Client: How does an antibody grip a site where acidic side chains and lysines crowd together among a few aromatic rings? My target is an inactive STAND domain-containing protein from Weeksellaceae.

Target: MANDFFSVEELESTKFKDFDFDGKWEASFGKPEARGVWIIYGKSYNGKSSFMMQLAKYLTGFVKNKVLINSLEEGKTKSFQMNVDRSGIATVKDKVLFGNRVPMEKVFERLEKQRSPEIIMIDSLQYAKLNKKSFEELRERFRNKLWIFISQADKSGEPKGSLAEDIKFDADVKIKVVGFKAFPESRFGGGEEFIIDAERSANYYAKLQ

Starting Fv: VH: QVQLQESGPGLVKPSETLSLTCTVSGFSVSDYSNHWVRQAPGKGLEWLGVISNTGVYHYNTPFTSRLTISVDTSKNQFSLKLSSVTAADTAVYYCARLLDPAWDHWGQGTLVTVSS VL: EIVLTQSPDFQSVTPKEKVTITCRASQSVSKYLHWYQQKPDQSPKLLIKHASTLISGIPSRFSGSGSGTDFTLTINSLEAEDAATYYCQQSWEGEKTFGQGTKLEIK

Computed backbone of the complex, before any changes:
């Protein structure tokens, strides 16, 4: 209601909360707004989980409370533990909360509490049991949060399913993961490729020759 | 005017904990990322770590087991503790403010000597 | 860890000469390389950010160039007050590293 209509002067005077990214993160993603919707998509075994962990670790520097990672696909498994260990995220453990296949309704309940997570990562969207309507309700209800969806990809390399395609269309930051590289499209600038794992990426791309 | 000033003991015995405080004026410690950098006599600069404006810390890998950086917003100060020191930790210690992408303001530096 | 190697370690120079200092990174740091000047018993002073952007208040005789792995700091007409140690520093990775330094002295 209060923000239904605004003037050019009001817009120009508005201060938005941005992530002050630096280095390789700025080179790839610019200085994005600290709210909205991101999508990370790609085929299995191409580095999505490793990238998600690196991004989560970096984003802890921009939250007062927490980054929530809801592991819907893997949950609390040895593979997940190994990825957590390799990422070094333990050094920021006070800023990270992991969900062990937590139903989205319970995620929403947690977000209603004081000092709730500011950034919510969902791994993966295909297990979240969301539809277009519930996704739109999520955005309105939690519009001051940053939502990051990890999506499976189909055979063509695009997000798998109509909801994932719709989210990609509307996302503020879109990140395709192939061969342990991330290929970002950000409304906030950047655009350089991000190397998730240099050795694995080199091996992957050497096989394509 | 932006100012940073290091303070603490200039002499620390081996195996003990080196403890320094940076007192700042002209800005709030809660508005910037605040760093510690050191320089052994006759040697180059070495980054030690940071505490972010949201309270997240990151330490240079060799120091992760020994280093603690903390902030006291009520006193507008941030602090360094380095445990289990040896002679190799003798250095001038600087506190510095990051104004993306680099450190625009530094303290004067304080020499800490590790000697029995 | 990104290693920055400066060259030369030391140079004795005559006023009004052109001086070139190089910094080589062990991996690409894109433009995220910065140059500092440190005079004896003083704190480092930022000269150049993002490889080539001169900091306000720094004399125009200082310039920087390069991208990726190879960077250069140039002092186009050296003045006596430029006798100092110069450091490059990368901010590409979260763990910041410095070059070993280049000391310039006046003949």
């Amino acid at each position: 209601m209060a923000n239904d209509f605004f003037s050019v002067e009001e817009l120009e005077s508005t201060k938005f909360k941005d992530f002050d990214f630096d280095g390789k993160w700025e080179a790839s993603f610019g200085k994005p707004e600290a709210r909205g919707v991101w999508i990370i998509y790609g085929k299995s075994y191409n580095g999505k989980s490793s990238f998600m962990m690196q991004l989560a670790k970096y984003l802890t520097g921009f939250v007062k409370n927490k980054v929530l990672i809801n592991s819907l696909e893997e949950g609390k498994t040895k593979s997940f533990q190994m990825n957590v260990d390799r990422s070094g995220i333990a050094t920021v453990k006070d800023k990270v909360l992991f969900g062990n296949r937590v139903p989205m309704e319970k995620v929403f309940e947690r977000l209603e509490k004081q000092r709730s997570p500011e950034i919510i990562m969902i791994d993966s969207l295909q297990y979240a049991k969301l539809n277009k309507k519930s996704f739109e309700e999520l955005r309105e209800r939690f519009r001051n949060k940053l939502w990051i969806f990890i999506s499976q990809a189909d055979k063509s390399g695009e997000p798998k399913g109509s909801l994932a395609e719709d989210i990609k269309f509307d996302a503020d930051v879109k990140i395709k993961v192939v061969g342990f590289k991330a290929f970002p499209e950000s409304r906030f600038g950047g655009g350089e490729e991000f190397i998730i794992d240099a050795e694995r990426s080199a091996n992957y791309y050497a096989k394509l020759q | 005017q932006v100012q940073l000033q290091e303070s603490g003991p200039g002499l620390v015995k081996p195996s003990e904990t080196l403890s320094l405080t940076c007192t700042v004026s002209g800005f709030s410690v809660s508005d910037y990322s605040n760093h510690w950098v050191r320089q052994a006599p006759g040697k180059g600069l070495e980054w030690l770590g940071v505490i972010s404006n949201t309270g997240v810390y990151h330490y240079n890998t060799p120091f992760t087991s020994r280093l603690t950086i903390s902030v006291d917003t009520s006193k507008n100060q941030f602090s360094l503790k380095l445990s289990s020191v040896t002679a190799a930790d003798t250095a001038v210690y600087y506190c510095a403010r990051l104004l993306d992408p680099a450190w625009d303001h530094w303290g004067q530096g304080t020499l800490v000597t590790v000697s029995s | 860890e990104i290693v920055l190697t400066q060259s030369p370690d030391f140079q004795s120079v005559t006023p009004k000469e052109k001086v070139t200092i190089t910094c080589r990174a062990s991996q690409s740091v894109s433009k995220y390389l910065h140059w500092y000047q440190q005079k004896p018993d003083q704190s480092p002073k930022l000269l150049i950010k993002h490889a080539s952007t001169l900091i306000s208040g720094i004399p125009s005789r200082f310039s920087g160039s390069g991208s990726g792995t190879d960077f250069t700091l140039t002092i186009n007409s050296l003045e006596a007050e430029d006798a100092a140690t110069y450091y490059c520093q990368q901010s590409w990775e979260g763990e910041k590293t410095f070059g070993q330094g280049t000391k310039l002295e006046i003949k």

Consultant: It must repay the cost of stripping water from those charges. Every structure and outcome here is computed, and none is measured. Binder residues carry a VH or VL label, and numbering is sequential along each chain, without an antibody scheme.

Client: The first step is VH S52N/P101N with VL G94P. What happens?

Consultant: Predicted affinity increases, and this becomes the working design. In CDR-H3, proline only grazes target D22, whereas asparagine rests against it and hydrogen-bonds to target E26 and the G23 backbone. VH N52 bonds to the target G61 backbone, and VL P94 meets target Y58. VH T54 loses some contacts, and the net gain cannot be assigned to one substitution.

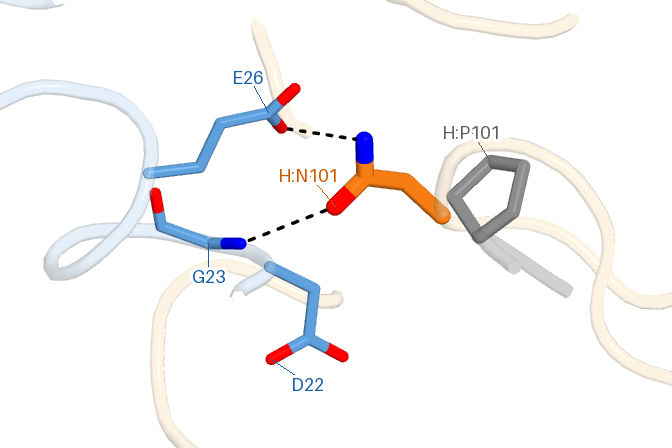
VH P101N beside target D22, G23 and E26, with the old side chain gray, the new one orange and target residues blue. Each close-up shows one of several predicted models, with close polar atoms joined by dashes; only those that persist from model to model count as bonds in the text.

Client: What about VH N52Q with VL Y32D/W92Y?

Consultant: Computed binding goes down sharply. In the working design, VL Y32 and W92 lie against target G23 and A27, with the tryptophan also covering target K24. The variant cannot be placed reliably, so disruption of that aromatic cover is only a possible cause.

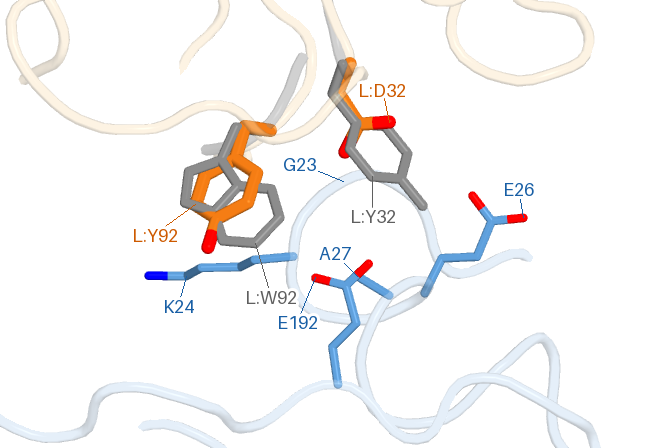
VL W92Y/Y32D overlaid on the earlier pose, near target G23, K24, E26 and A27.

Client: And VH S33K/V56Y/N101R?

Consultant: It is inferior by the score. The arginine forms salt bridges with target D20 and D22, but gives up asparagine's hydrogen bonds and approaches target K31, another positive charge. VL K96 also loses its bridge to target D22. The new pairings may not repay these costs, though the other substitutions could contribute.

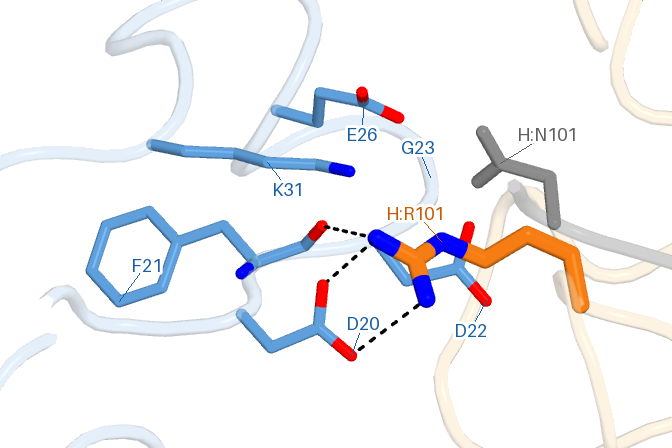
VH N101R among target D20, D22, E26 and K31.

Client: How does VH N53D with VL P94S/K96Y fare?

Consultant: Predicted affinity is about level, so the working design stays. VL position 94 leaves target Y58, and VL Y96 replaces a salt bridge to target D22 with a hydrogen bond. Gains elsewhere, including a bridge from VH D100 to target K31, may compensate.

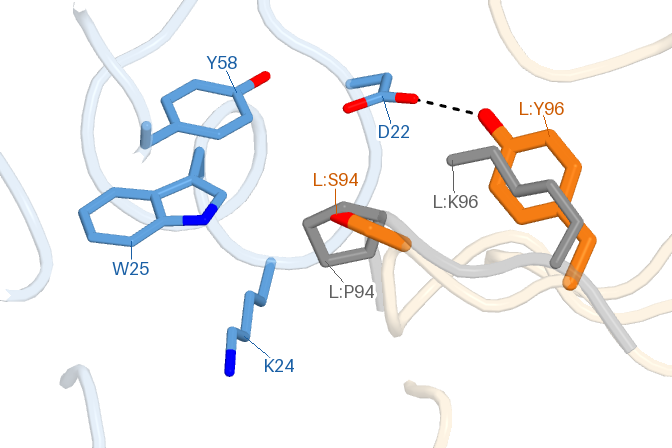
VL K96Y/P94S with target D22, K24, W25 and Y58.

Client: What does VH N101D do alone?

Consultant: It is expected to be a weaker binder. Aspartate is close to asparagine in shape and keeps the bond to the target G23 backbone. However, it loses the bond to target E26 and brings negative charge beside target D22 and E26. The likely problem is exchanging a hydrogen-bond donor for a repelled charge.

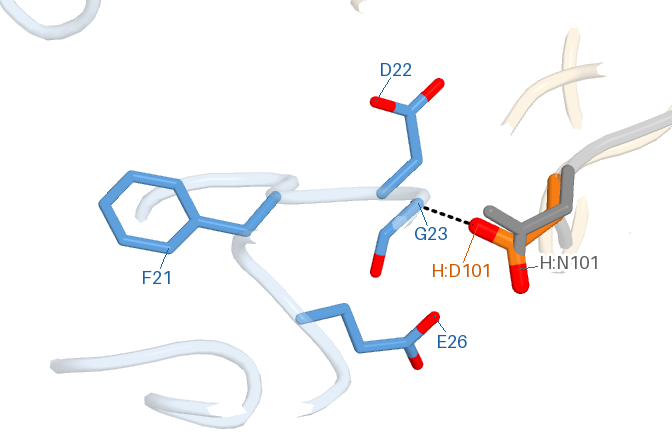
VH N101D beside target F21, D22, G23 and E26.

Client: Suppose we take VH S33L/N101Y with VL Y32N?

Consultant: Predicted affinity decreases steeply, and no dependable pose emerges. Removing both the VH N101 amide and the VL Y32 ring may undermine the hold around target G23.

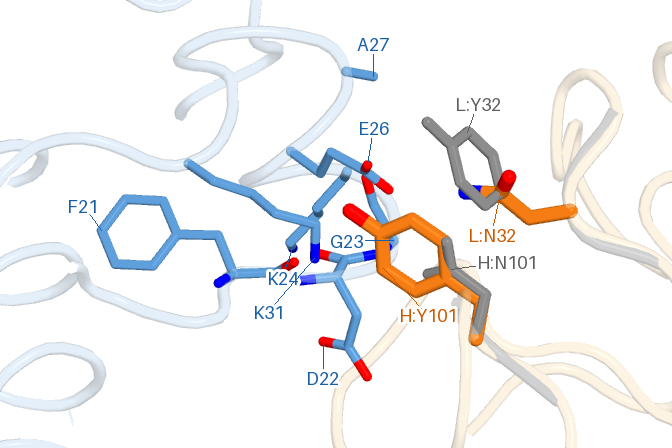
VH N101Y and VL Y32N superposed on the earlier pose, near target D22, G23, E26 and A27.

Client: What comes of VH N52H/T54G/L98K?

Consultant: Computed binding goes up, and all three enter the working design. Where leucine merely brushes target D22, VH K98 forms salt bridges with target D20 and D22. VH positions 52 and 54 give up their bonds to the target G61 backbone, while the histidine settles against target F62. Matching the acidic loop with a lysine is a plausible explanation, but it is not isolated here.

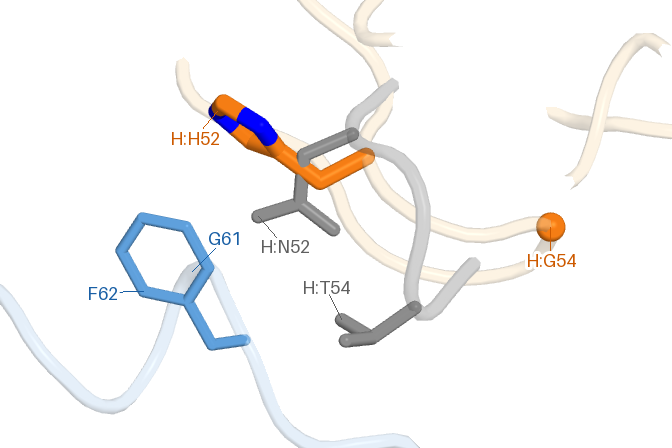
VH T54G/N52H near target G61 and F62, with the old binder laid onto the new pose.

Client: And VH Y57F with VL S91N/E93I?

Consultant: This is inferior by the score. VL N91 adds a hydrogen bond to target D22, but isoleucine cannot keep the salt bridge between VL E93 and target K24. VH position 57 makes only glancing contact either way, so I suspect the lost charge pair.

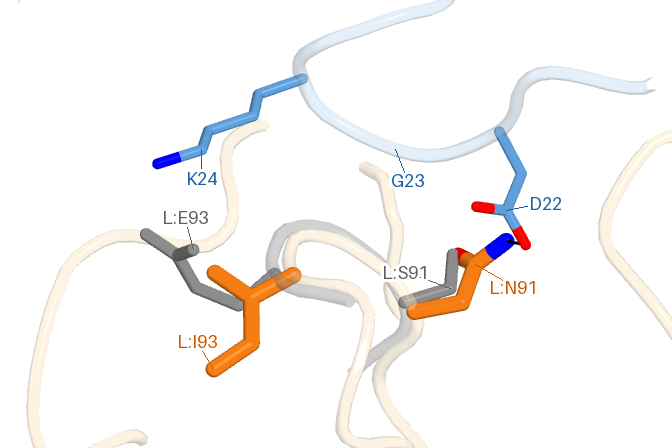
VL S91N/E93I with target D22, G23 and K24.

Client: What about VL P94S by itself?

Consultant: Predicted affinity decreases. Proline's ring sits against target Y58, while serine only skims target W25 and Y58. That suggests the nonpolar contact is useful, and that accompanying changes masked its loss in the earlier combination.

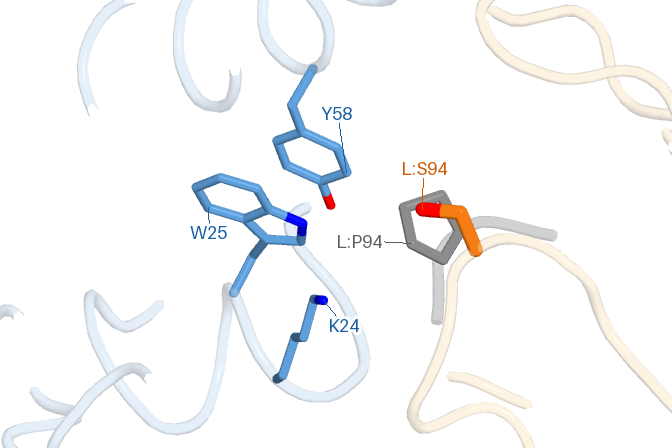
VL P94S near target K24, W25 and Y58.

Client: How does VH N101S with VL Y32L/W92Y compare?

Consultant: It is far inferior by the score, with a placement too uncertain to read. All three original side chains meet the target stretch from D22 to A27, so shrinking them together may leave it poorly held.

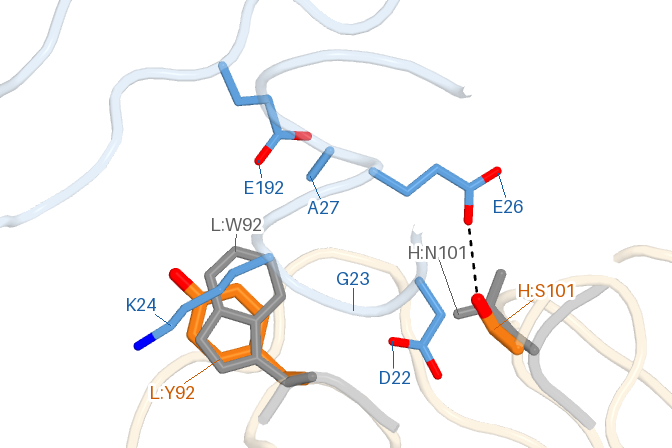
VL W92Y and VH N101S with target D22, G23, K24, E26 and A27.

Client: And VH N101G with VL Y32H/K96N?

Consultant: Computed binding goes down a long way. Glycine loses asparagine's hydrogen bonds, histidine keeps target G23 but misses A27, and VL N96 loses the bridge to target D22. VH K98 also parts from target D20, so the damage seems spread across the polar network.

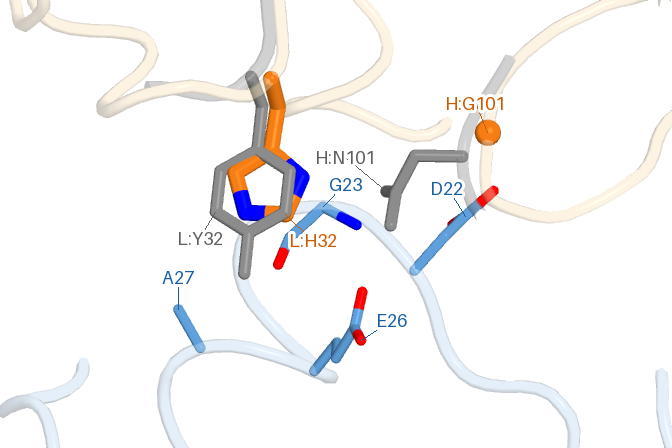
VL Y32H and VH N101G beside target D22, G23, E26 and A27.

Client: What follows from VH D31T with VL W92Q/E93W?

Consultant: This is expected to be a much weaker binder. The salt bridges from VH D31 to target K15 and from VL E93 to target K24 both disappear. VL Q92 retains the backbone pairing with target K24 but no longer covers target G23 and A27. A tryptophan one position along apparently cannot make up for these losses.

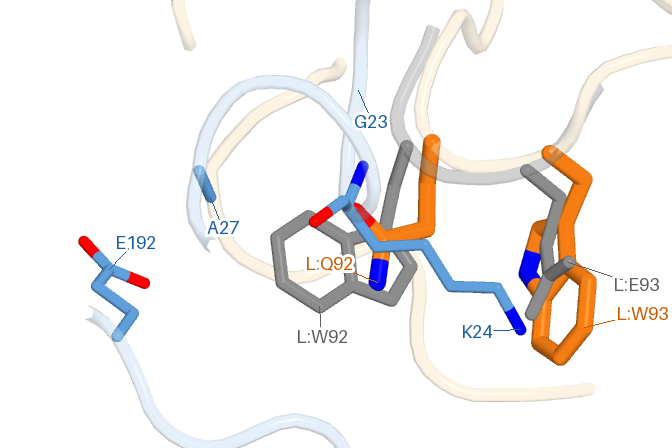
VL W92Q/E93W near target G23, K24 and A27.

Client: What does VH G54Q do?

Consultant: Computed binding is essentially unchanged, and glycine stays. Glycine lies at the fringe of target K64, and glutamine only grazes target K17 and K64, so the longer side chain seems to find little to hold.

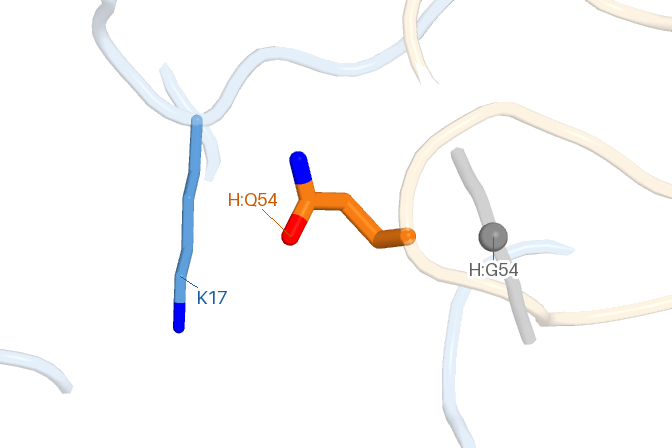
VH G54Q near target K17, with the old binder superposed on the new pose.

Client: And VH N101Y with VL S30N/Y32L?

Consultant: Predicted affinity decreases greatly. VH Y101 still bonds to target E26 but not to the G23 backbone, which VL S91 also releases. VL L32 loses target A27, while VL position 30 remains peripheral. A looser fit around target G23 may outweigh the contacts gained elsewhere.

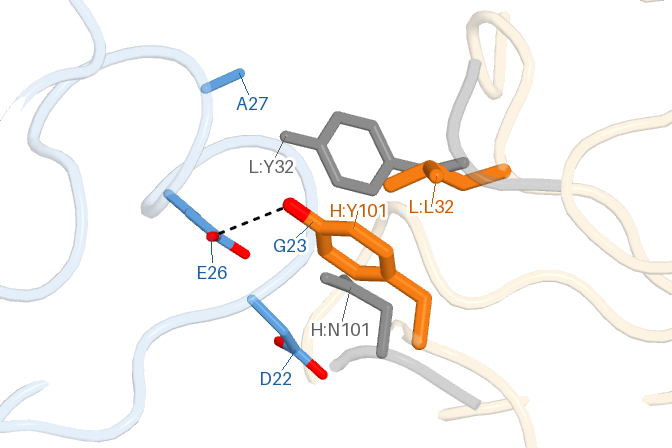
VH N101Y and VL Y32L with target D22, G23, E26 and A27.

Client: What about VH V56G?

Consultant: It is superior by the score and becomes the working design. Valine presses against target G61, F62 and V63, which glycine only brushes. Meanwhile VH Y57 gains a backbone-to-backbone hydrogen bond with target G61, and VH N53 bonds to the target D18 backbone. Removing the branched side chain probably lets CDR-H2 settle differently, benefiting the neighbouring residues.

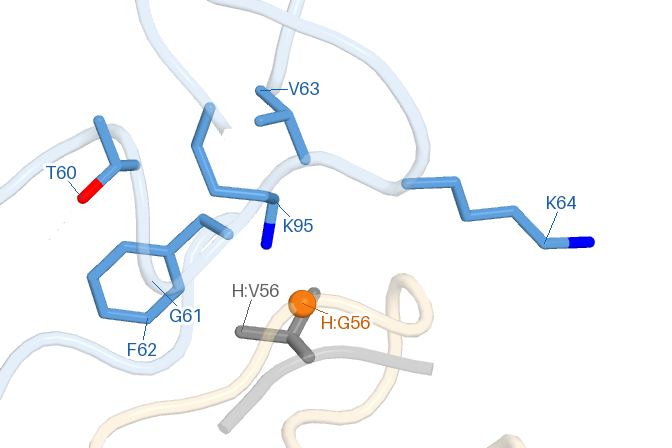
VH V56G beside target G61, F62, V63, K64 and K95.

Client: And VH N53Y/N101R with VL S91T?

Consultant: Computed binding goes down. VH Y53 lies against target D18 and D20, and VH R101 pairs with target E26. Yet VH position 101 and VL position 91 lose their bonds to the target G23 backbone, and VH K98 loses its bridge to target D22. Arginine may again be disturbing an existing network, though it is never tested alone.

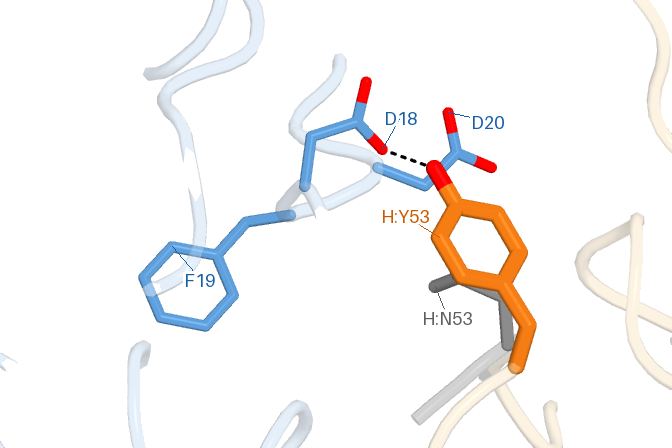
VH N53Y near target D18, F19 and D20.

Client: Which design ranks highest overall?

Consultant: The one carrying VH S52H/T54G/V56G/L98K/P101N and VL G94P. It is expected to be a much stronger binder than the start, and its interface is modelled with confidence.

Its sequence: VH: QVQLQESGPGLVKPSETLSLTCTVSGFSVSDYSNHWVRQAPGKGLEWLGVIHNGGGYHYNTPFTSRLTISVDTSKNQFSLKLSSVTAADTAVYYCARKLDNAWDHWGQGTLVTVSS VL: EIVLTQSPDFQSVTPKEKVTITCRASQSVSKYLHWYQQKPDQSPKLLIKHASTLISGIPSRFSGSGSGTDFTLTINSLEAEDAATYYCQQSWEPEKTFGQGTKLEIK

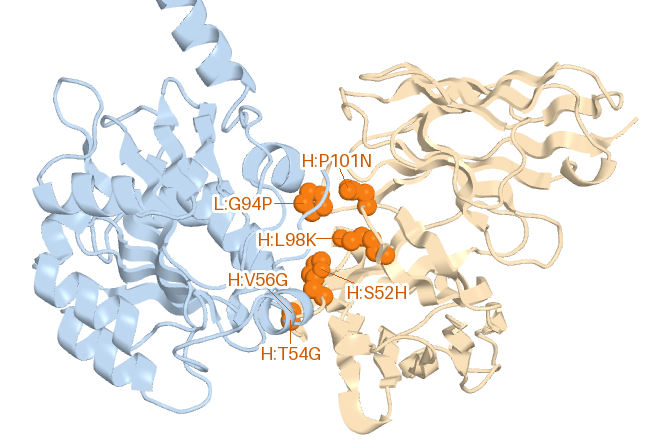
The whole final complex, with the target pale blue, the binder pale orange and side chains that differ from the start as orange spheres.

Client: So what does this target want from a binder?

Consultant: The predictions favor lysines facing the acidic loop: VH K98 at target D20 and D22, and VL K96 at target D22. Beside them they favor a compact neutral amide, VH N101, bonding to target E26 and the G23 backbone. Acids suit VH D31 and VL E93, opposite target K15 and K24 respectively.

For nonpolar contact, they favor aromatic VL Y32 and W92 over target G23 and A27, VL P94 against target Y58, and VH H52 against target F62. Glycine is preferred to valine at VH position 56, while VH position 54 accepts glycine or glutamine.

Single substitutions argue against aspartate at VH position 101 and serine at VL position 94. The predictions also discourage replacing the two VL aromatics, putting bulky residues at VH position 101 or removing the acids that meet target lysines, although that evidence comes only from combined substitutions.